User: A histidine in a loop of my target meets a pair of antibody tyrosines. The target is UPF0102 protein KT71_10337, from Gammaproteobacteria, and the binder is an Fv.

Target: MVSGDDFEARSAALLKSYGLRILDTQYRCKAGEIDIIACDEHHLLFVEVRARRHRSHGGAAASVNRAKQCRIARCAAYFLNRHPQWCHLPCRFDVIAWEPGCAGQSFEARWIQAAFIT

Starting Fv: VH: QVQLVQSGAEVKKPGASVKVSCKAFGYTFTSSYIHWVRQAPGQGLEWVGWIYPGSGETNYAQKFQGRVTMTRDTSISTAYMELSRLRSDDTAVYYCARYFQDEKLPAIWGQGTMVTVSS VL: DIQMTQSPSSVSASVGDRVTIACRASESFFYIVNWYQQRPGKAPQLLIYANSHLASGVPSRFSGSGSGTDFTLTINSLQPEDFATYYCQQRLFSPSTFGGGTKLEIK

Predicted starting complex, target first:
Amino acid sequence: MVSGDDFEARSAALLKSYGLRILDTQYRCKAGEIDIIACDEHHLLFVEVRARRHRSHGGAAASVNRAKQCRIARCAAYFLNRHPQWCHLPCRFDVIAWEPGCAGQSFEARWIQAAFIT
Amino acid sequence: QVQLVQSGAEVKKPGASVKVSCKAFGYTFTSSYIHWVRQAPGQGLEWVGWIYPGSGETNYAQKFQGRVTMTRDTSISTAYMELSRLRSDDTAVYYCARYFQDEKLPAIWGQGTMVTVSS
Amino acid sequence: DIQMTQSPSSVSASVGDRVTIACRASESFFYIVNWYQQRPGKAPQLLIYANSHLASGVPSRFSGSGSGTDFTLTINSLQPEDFATYYCQQRLFSPSTFGGGTKLEIK
């Protein structure tokens, strides 16, 4: 069986395949962690990676609760304060959700852009 | 020298449109965001939106969605903001700005363009 | 939209005083804040970016601090040229909203 830890690496590879540069993975600050920080020429992305053992309906299972959103935003703020060279880019908070396929045999990625309420 | 130079003041009637220009000098126009910010007389600053001149991508504040269009002409290093269906409460100074990027690309603001909407 | 509430709306102070201006976000997130100075009849100018970083050419008497939802601009040893209106702006979420401004008057 593929380890759950592989989903963060697979998510980074997916982002790279779309032309994004990975700036950091498992970025830690006092407030918690950001799974992936990535950029292109237009956006700075803070990415939460989720994996579920059950297929879910719609986007509701991919949503991030308010407390988690706050922790991610806190870490993002710490990152930008320490690396202000990235402050000129618009920020976006994305989710990559990994769910079993229809048959449940393999995991499929669902990339949810701008997943946080702004 | 690095600067943003805006078009001159405009007087418009309600219902008309206005198009403000912002010409960039002394830096690579296509590599920095241009933000548009307005200020009604005696009031604070209000963000309208941004354009990325390299791609033409835009982002507008919800309040202006459907009435504002931001464009650019990269051959003359000029950004434009067009606001349609003008109302009296659109009377403001409209600024274009490049936000801080790094020490070699500091923040700069245009001089502002007064748009007056009156019947 | 995120509202940024500045306080006070105006302040009068003497040359040499220490002045503190506050800015608070309406939503319980964590923000990145810029501070701007606007002199009468002029475009705004950046003072502080990313909460606490001084923009190039800004005197060291200006400082920014704060985190989360609460941010402060401090002017140590106020000078006559500091007469202006000051704005905060959050930059983490779209739209990038400004505070209502604080007018600083020199006695």

How do they fit together?

Expert: That is target His42, which faces heavy Tyr33 and Tyr52, numbering sequentially along each chain. The light chain covers a helical stretch around target Ala77 and a strand bearing target Cys91 and Phe93. All structures and binding changes here are predicted, not measured. Each design is compared with the template, the best so far.

User: Would light Phe93→Tyr, in CDR-L3, make the binder better?

Expert: Probably not; it looks far worse. Light Phe93 rests against target Phe93 and Thr118, whereas the tyrosine design cannot be placed reliably. The added hydroxyl may be unwelcome in this largely nonpolar spot.

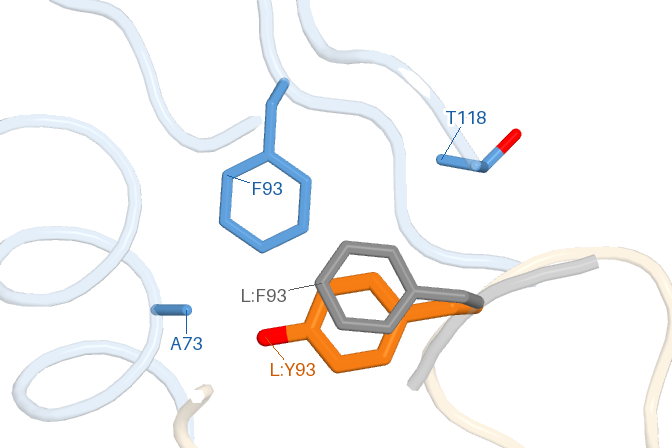
Light Phe93→Tyr, laid onto the template's pose, with the old side chain gray, the new one orange, and target Ala73, Phe93 and Thr118 blue. Here and below, any dashes link polar atoms that lie close in one sampled model; the text goes by what most predictions agree on, which may be fewer bonds.

User: What is your verdict on heavy Tyr33→Thr / light Phe29→Gly: help, hindrance or neither?

Expert: A large predicted hindrance. In CDR-H1, Tyr33 hydrogen-bonds to the target's His42 backbone and lies against His42 and Pro90. In CDR-L1, Phe29 covers target Arg66, Gln69 and Cys70. Without these rings no dependable complex emerges, and either loss could be responsible.

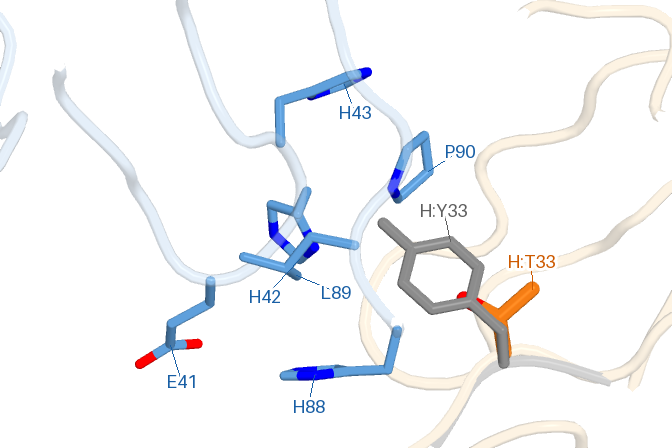
Heavy Tyr33→Thr, laid onto the template's pose, near target His42 and Pro90.

User: Is light Arg91→Lys / Ser96→Tyr favourable or unfavourable for binding?

Expert: Favourable, as modelled, and it becomes the template. In CDR-L3, Arg91's hydrogen bond to the target's Cys87 backbone gives way to a glancing lysine contact. Tyr96 just reaches target Pro90 and Cys91, where serine has no stable contact. Such faint contacts do not explain the gain.

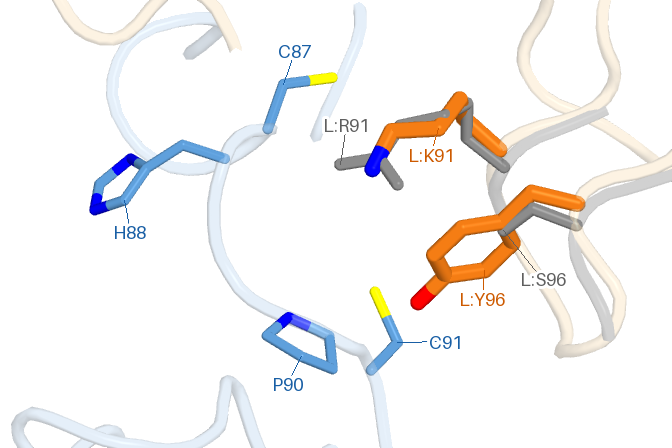
Light Arg91→Lys / Ser96→Tyr beside target Cys87, His88, Pro90 and Cys91.

User: Would heavy Tyr33→Gln improve the binder?

Expert: Probably not; it looks much worse. The tyrosine's hold on target His42 and Pro90 has no reliably modelled replacement. Glutamine can hydrogen-bond too, so the ring's shape and reach probably matter.

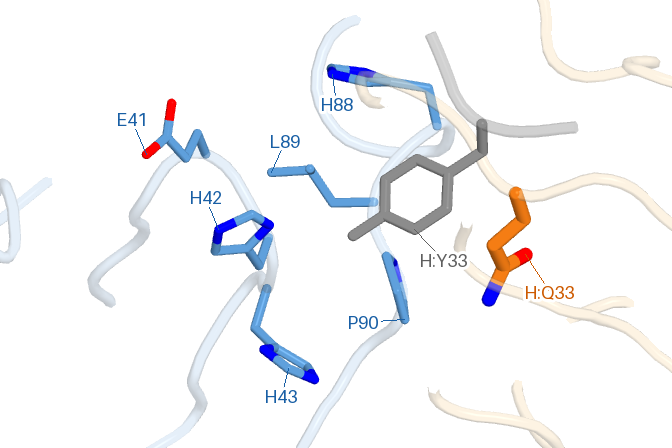
Heavy Tyr33→Gln with target His42, His43 and Pro90.

User: Does heavy Gln101→Leu / light Phe93→Leu help or hinder?

Expert: Neither, really, in the prediction, so the template stays. In CDR-H3, leucine meets target His88 as glutamine does. Light Leu93 keeps target Phe93 but drops Ile117, and light Ile32 loses target Asn81. A smaller nonpolar residue seems tolerable at light 93, at least in this pairing.

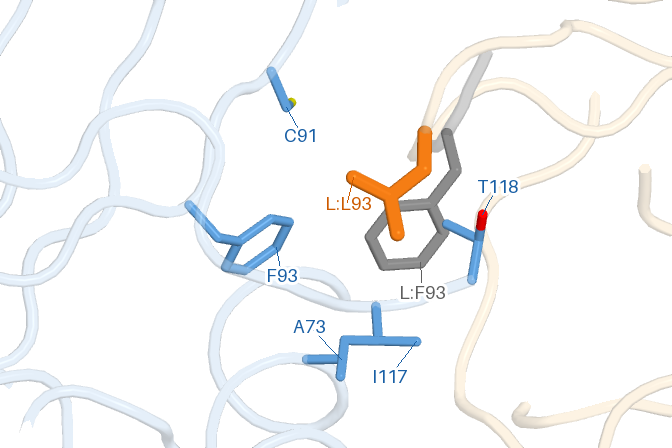
Light Phe93→Leu with target Phe93, Ile117 and Thr118.

User: State whether heavy Tyr52→His, in CDR-H2, is favourable or unfavourable.

Expert: Favourable by prediction, and it is carried forward. Either ring sits against target His42, while light Lys91 gains a hydrogen bond to the target's Leu89 backbone. The smaller ring may let the Fv settle a little differently.

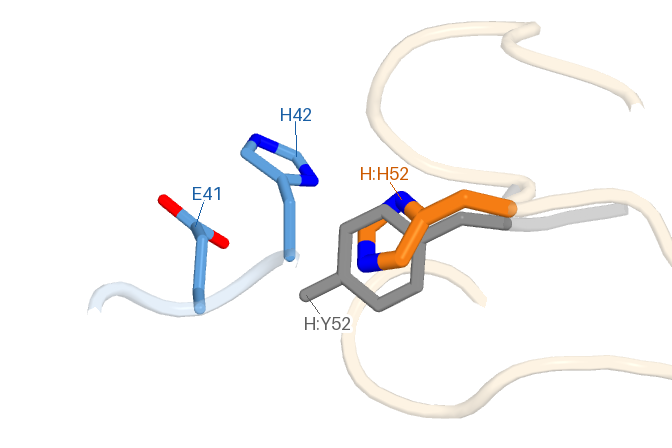
Heavy Tyr52→His beside target Glu41 and His42.

User: Would light Ile32→Thr, in CDR-L1, make it better?

Expert: Probably not; it looks worse. Isoleucine lies across target Ala77, Leu80 and Asn81, and threonine misses Asn81. Light Lys91 also loses its bond to target Leu89, and light Phe93 its contact with target Ala73. This helix face seems to prefer the larger, greasier side chain.

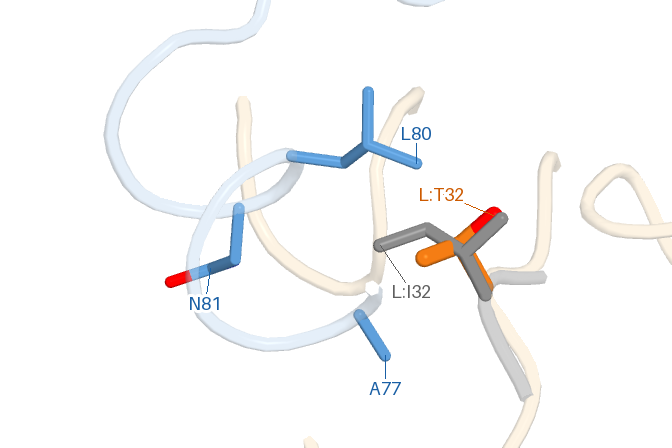
Light Ile32→Thr with target Ala77, Leu80 and Asn81.

User: Is light Asn51→Thr a help or a hindrance?

Expert: Neither; predicted binding is about the same, and the template stands. Both residues only graze target Asn81 from CDR-L2, so little seems at stake.

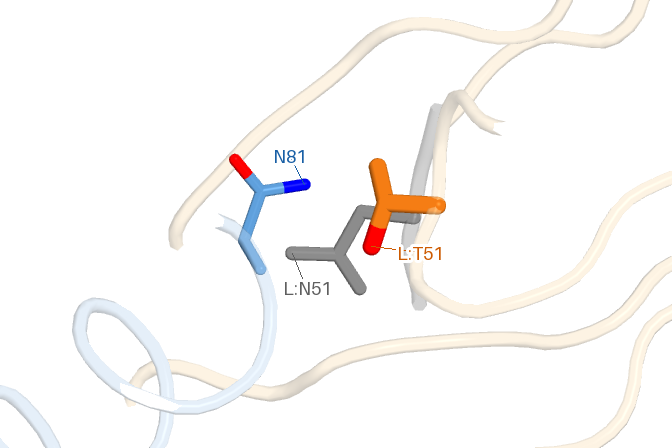
Light Asn51→Thr next to target Asn81.

User: Is heavy Ser55→Tyr / light Ile32→Gln favourable or unfavourable?

Expert: Strongly unfavourable, as computed. In the template, Ser55 of CDR-H2 skims target His42 and light Ile32 covers the helix, but this design finds no trustworthy arrangement. A cost for polarity at light 32 would fit the threonine result, though the bulky tyrosine may also interfere.

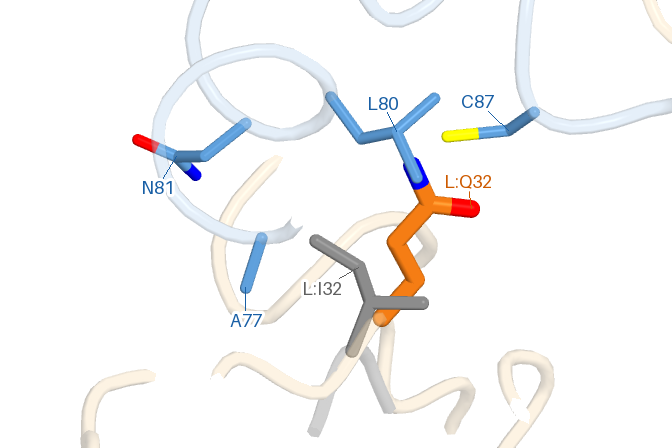
Light Ile32→Gln, laid onto the template's pose, near target Ala77, Leu80 and Asn81.

User: Would heavy Tyr99→Leu / light Phe30→Trp make the binder better?

Expert: Probably, yes, and both join the template. In CDR-L1, tryptophan keeps phenylalanine's contact with target Arg74 and extends to target Ala31, as a broader ring might. Neither residue at heavy 99 steadily touches the target, yet the CDR-H3 contacts shift: heavy Phe100 and Asp102 take over target His88 from heavy Gln101, and heavy Glu103 meets target Gln85. Either mutation could supply the gain.

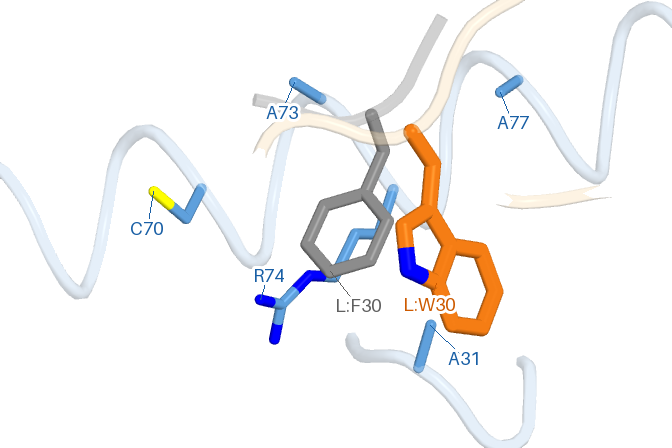
Light Phe30→Trp with target Ala31, Cys70 and Arg74.

User: Your verdict on heavy Gln101→Ser / light Ser94→Asp?

Expert: A major hindrance, by prediction. Heavy 101 trades a faint contact with target His88 for one with Cys87. In CDR-L3, position 94 loses its slight touch on target Thr118, and light Ala50 comes away from target Cys87. The new charge may be costly, but these small shifts hardly explain the drop.

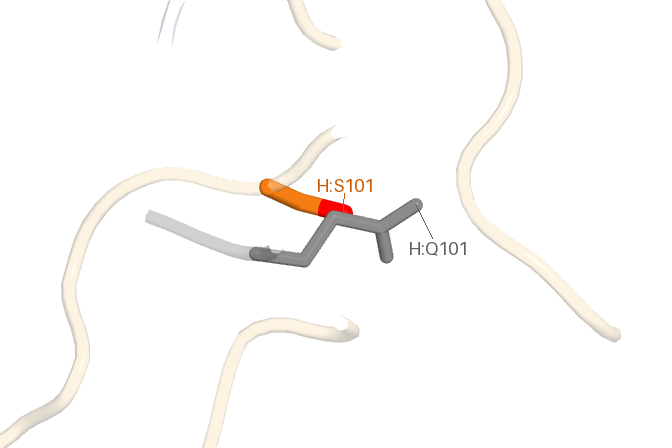
Heavy Gln101→Ser, with no target residue close enough to draw.

User: Is light Phe29→Thr / Ser94→Tyr favourable or unfavourable?

Expert: Favourable in the model, making it the template. Phe29 spreads over target Arg66, Gln69, Cys70, Ala73 and Ile117, whereas threonine merely brushes Cys70, Ala73 and Arg74. Light 94 now grazes target Pro90 instead of Thr118. Light Glu27 loses its salt bridge to target Arg66, and light Leu92 leaves target Ala73. With mostly losses, the contacts leave the improvement unexplained.

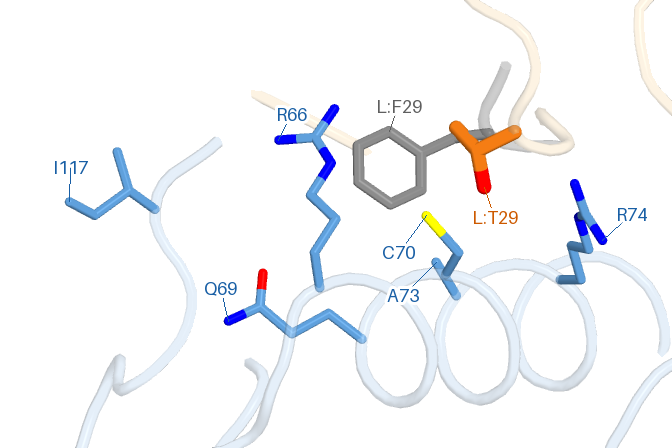
Light Phe29→Thr with target Arg66, Gln69, Cys70 and Ala73.

User: Would light His53→Tyr / Lys91→His be an improvement?

Expert: Probably not; it looks far worse. In CDR-L2, His53 hydrogen-bonds to the target's Asn81 backbone and leans on Pro84, while light Lys91 bonds to the backbone of target Cys87 and Leu89. The new design's placement is uncertain. Histidine may be too short to replace lysine, but neither mutation is tested alone.

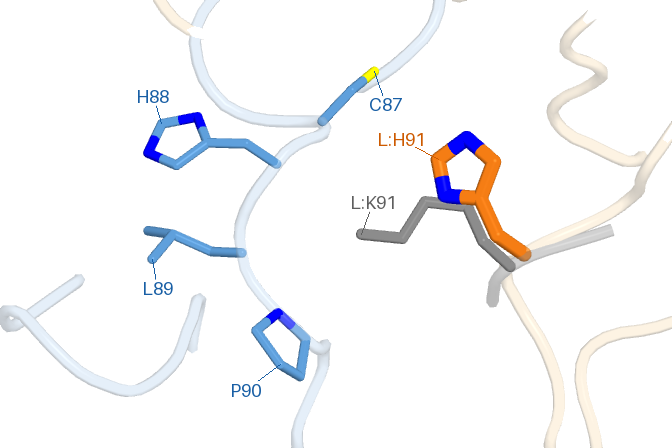
Light Lys91→His beside target Cys87, His88 and Leu89.

User: Does heavy Tyr33→Ala / light Tyr49→Phe help, hinder or do neither?

Expert: It is expected to hinder greatly. Alanine gives up the hydrogen bond to target His42 and the packing against His42 and Pro90, although heavy His52 picks up target Glu41 and heavy Ser55 bonds to target His42. Light 49, in the framework, touches target Pro84 with either ring, so heavy 33 is the likelier cause.

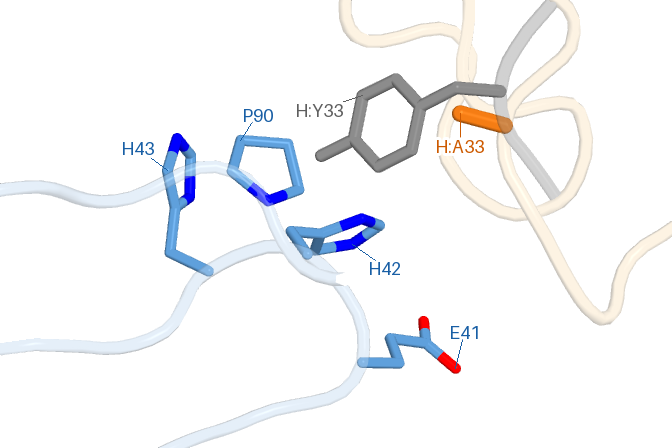
Heavy Tyr33→Ala with target Glu41, His42 and Pro90.

User: State whether light His53→Ser / Phe93→Gln is favourable or unfavourable.

Expert: Very unfavourable, as predicted. The histidine at target Asn81 and Pro84 goes, as does the ring against target Ala73, Phe93 and Thr118, and no convincing complex remains. Polar glutamine plausibly suits that patch poorly, though serine's short reach could matter too.

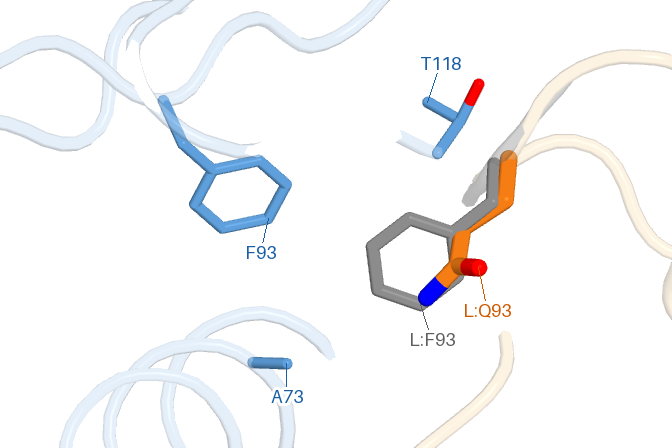
Light Phe93→Gln, laid onto the template's pose, near target Ala73, Phe93 and Thr118.

User: Would heavy Gln101→Arg / light Asn34→Asp make it better?

Expert: Probably not; it looks much worse. Heavy Gln101 scarcely reaches target His88, and Asn34 in CDR-L1 has no lasting target contact, so the contacts do not explain why this design lacks a settled fit. The new charges might disturb the antibody's own loops.

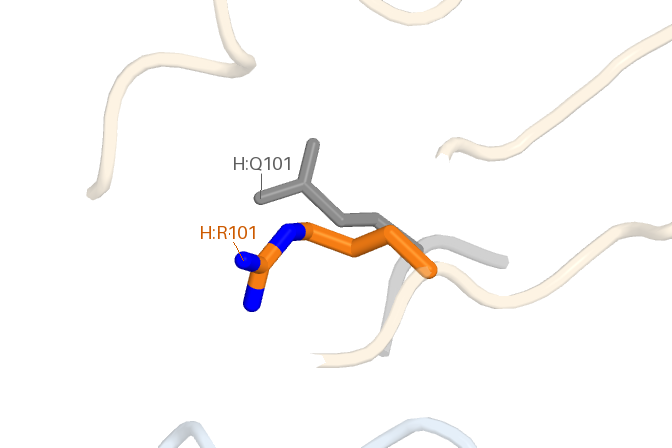
Heavy Gln101→Arg, laid onto the template's pose, with no target residue close enough to draw.

User: Which design comes out best overall?

Expert: The current template, predicted to bind far better than the start, with a confidently modelled interface. It carries heavy Tyr52→His / Tyr99→Leu and light Phe29→Thr / Phe30→Trp / Arg91→Lys / Ser94→Tyr / Ser96→Tyr.

Final Fv: VH: QVQLVQSGAEVKKPGASVKVSCKAFGYTFTSSYIHWVRQAPGQGLEWVGWIHPGSGETNYAQKFQGRVTMTRDTSISTAYMELSRLRSDDTAVYYCARLFQDEKLPAIWGQGTMVTVSS VL: DIQMTQSPSSVSASVGDRVTIACRASESTWYIVNWYQQRPGKAPQLLIYANSHLASGVPSRFSGSGSGTDFTLTINSLQPEDFATYYCQQKLFYPYTFGGGTKLEIK

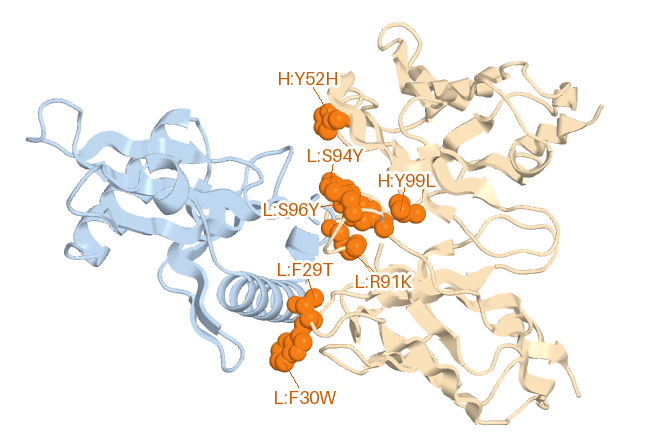
The final complex, with the target pale blue, the binder pale orange and side chains that differ from the start as orange spheres.

User: What does this target want from a binder?

Expert: Along its loops, the predictions favour rings and hydrogen bonds to the backbone. Heavy Tyr33, Trp50 and His52 gather around target His42 and Pro90, CDR-H3 meets target His88 and Gln85, and the long donor light Lys91 reaches target Cys87 and Leu89. Light His53 both bonds and packs at target Asn81 and Pro84.

Across the helix and strand, they favour nonpolar bulk: light Trp30, Ile32, Leu92 and Phe93, with leucine a possible substitute at 93. Light Trp30 and Lys91 each arrive with another mutation, so their individual worth is uncertain.

They argue against removing the heavy Tyr33 ring or adding polarity at light 32 or 93. More tentatively, from paired mutations, they discourage replacing light His53 or putting histidine at light 91, aspartate at light 34 or 94, or arginine at heavy 101.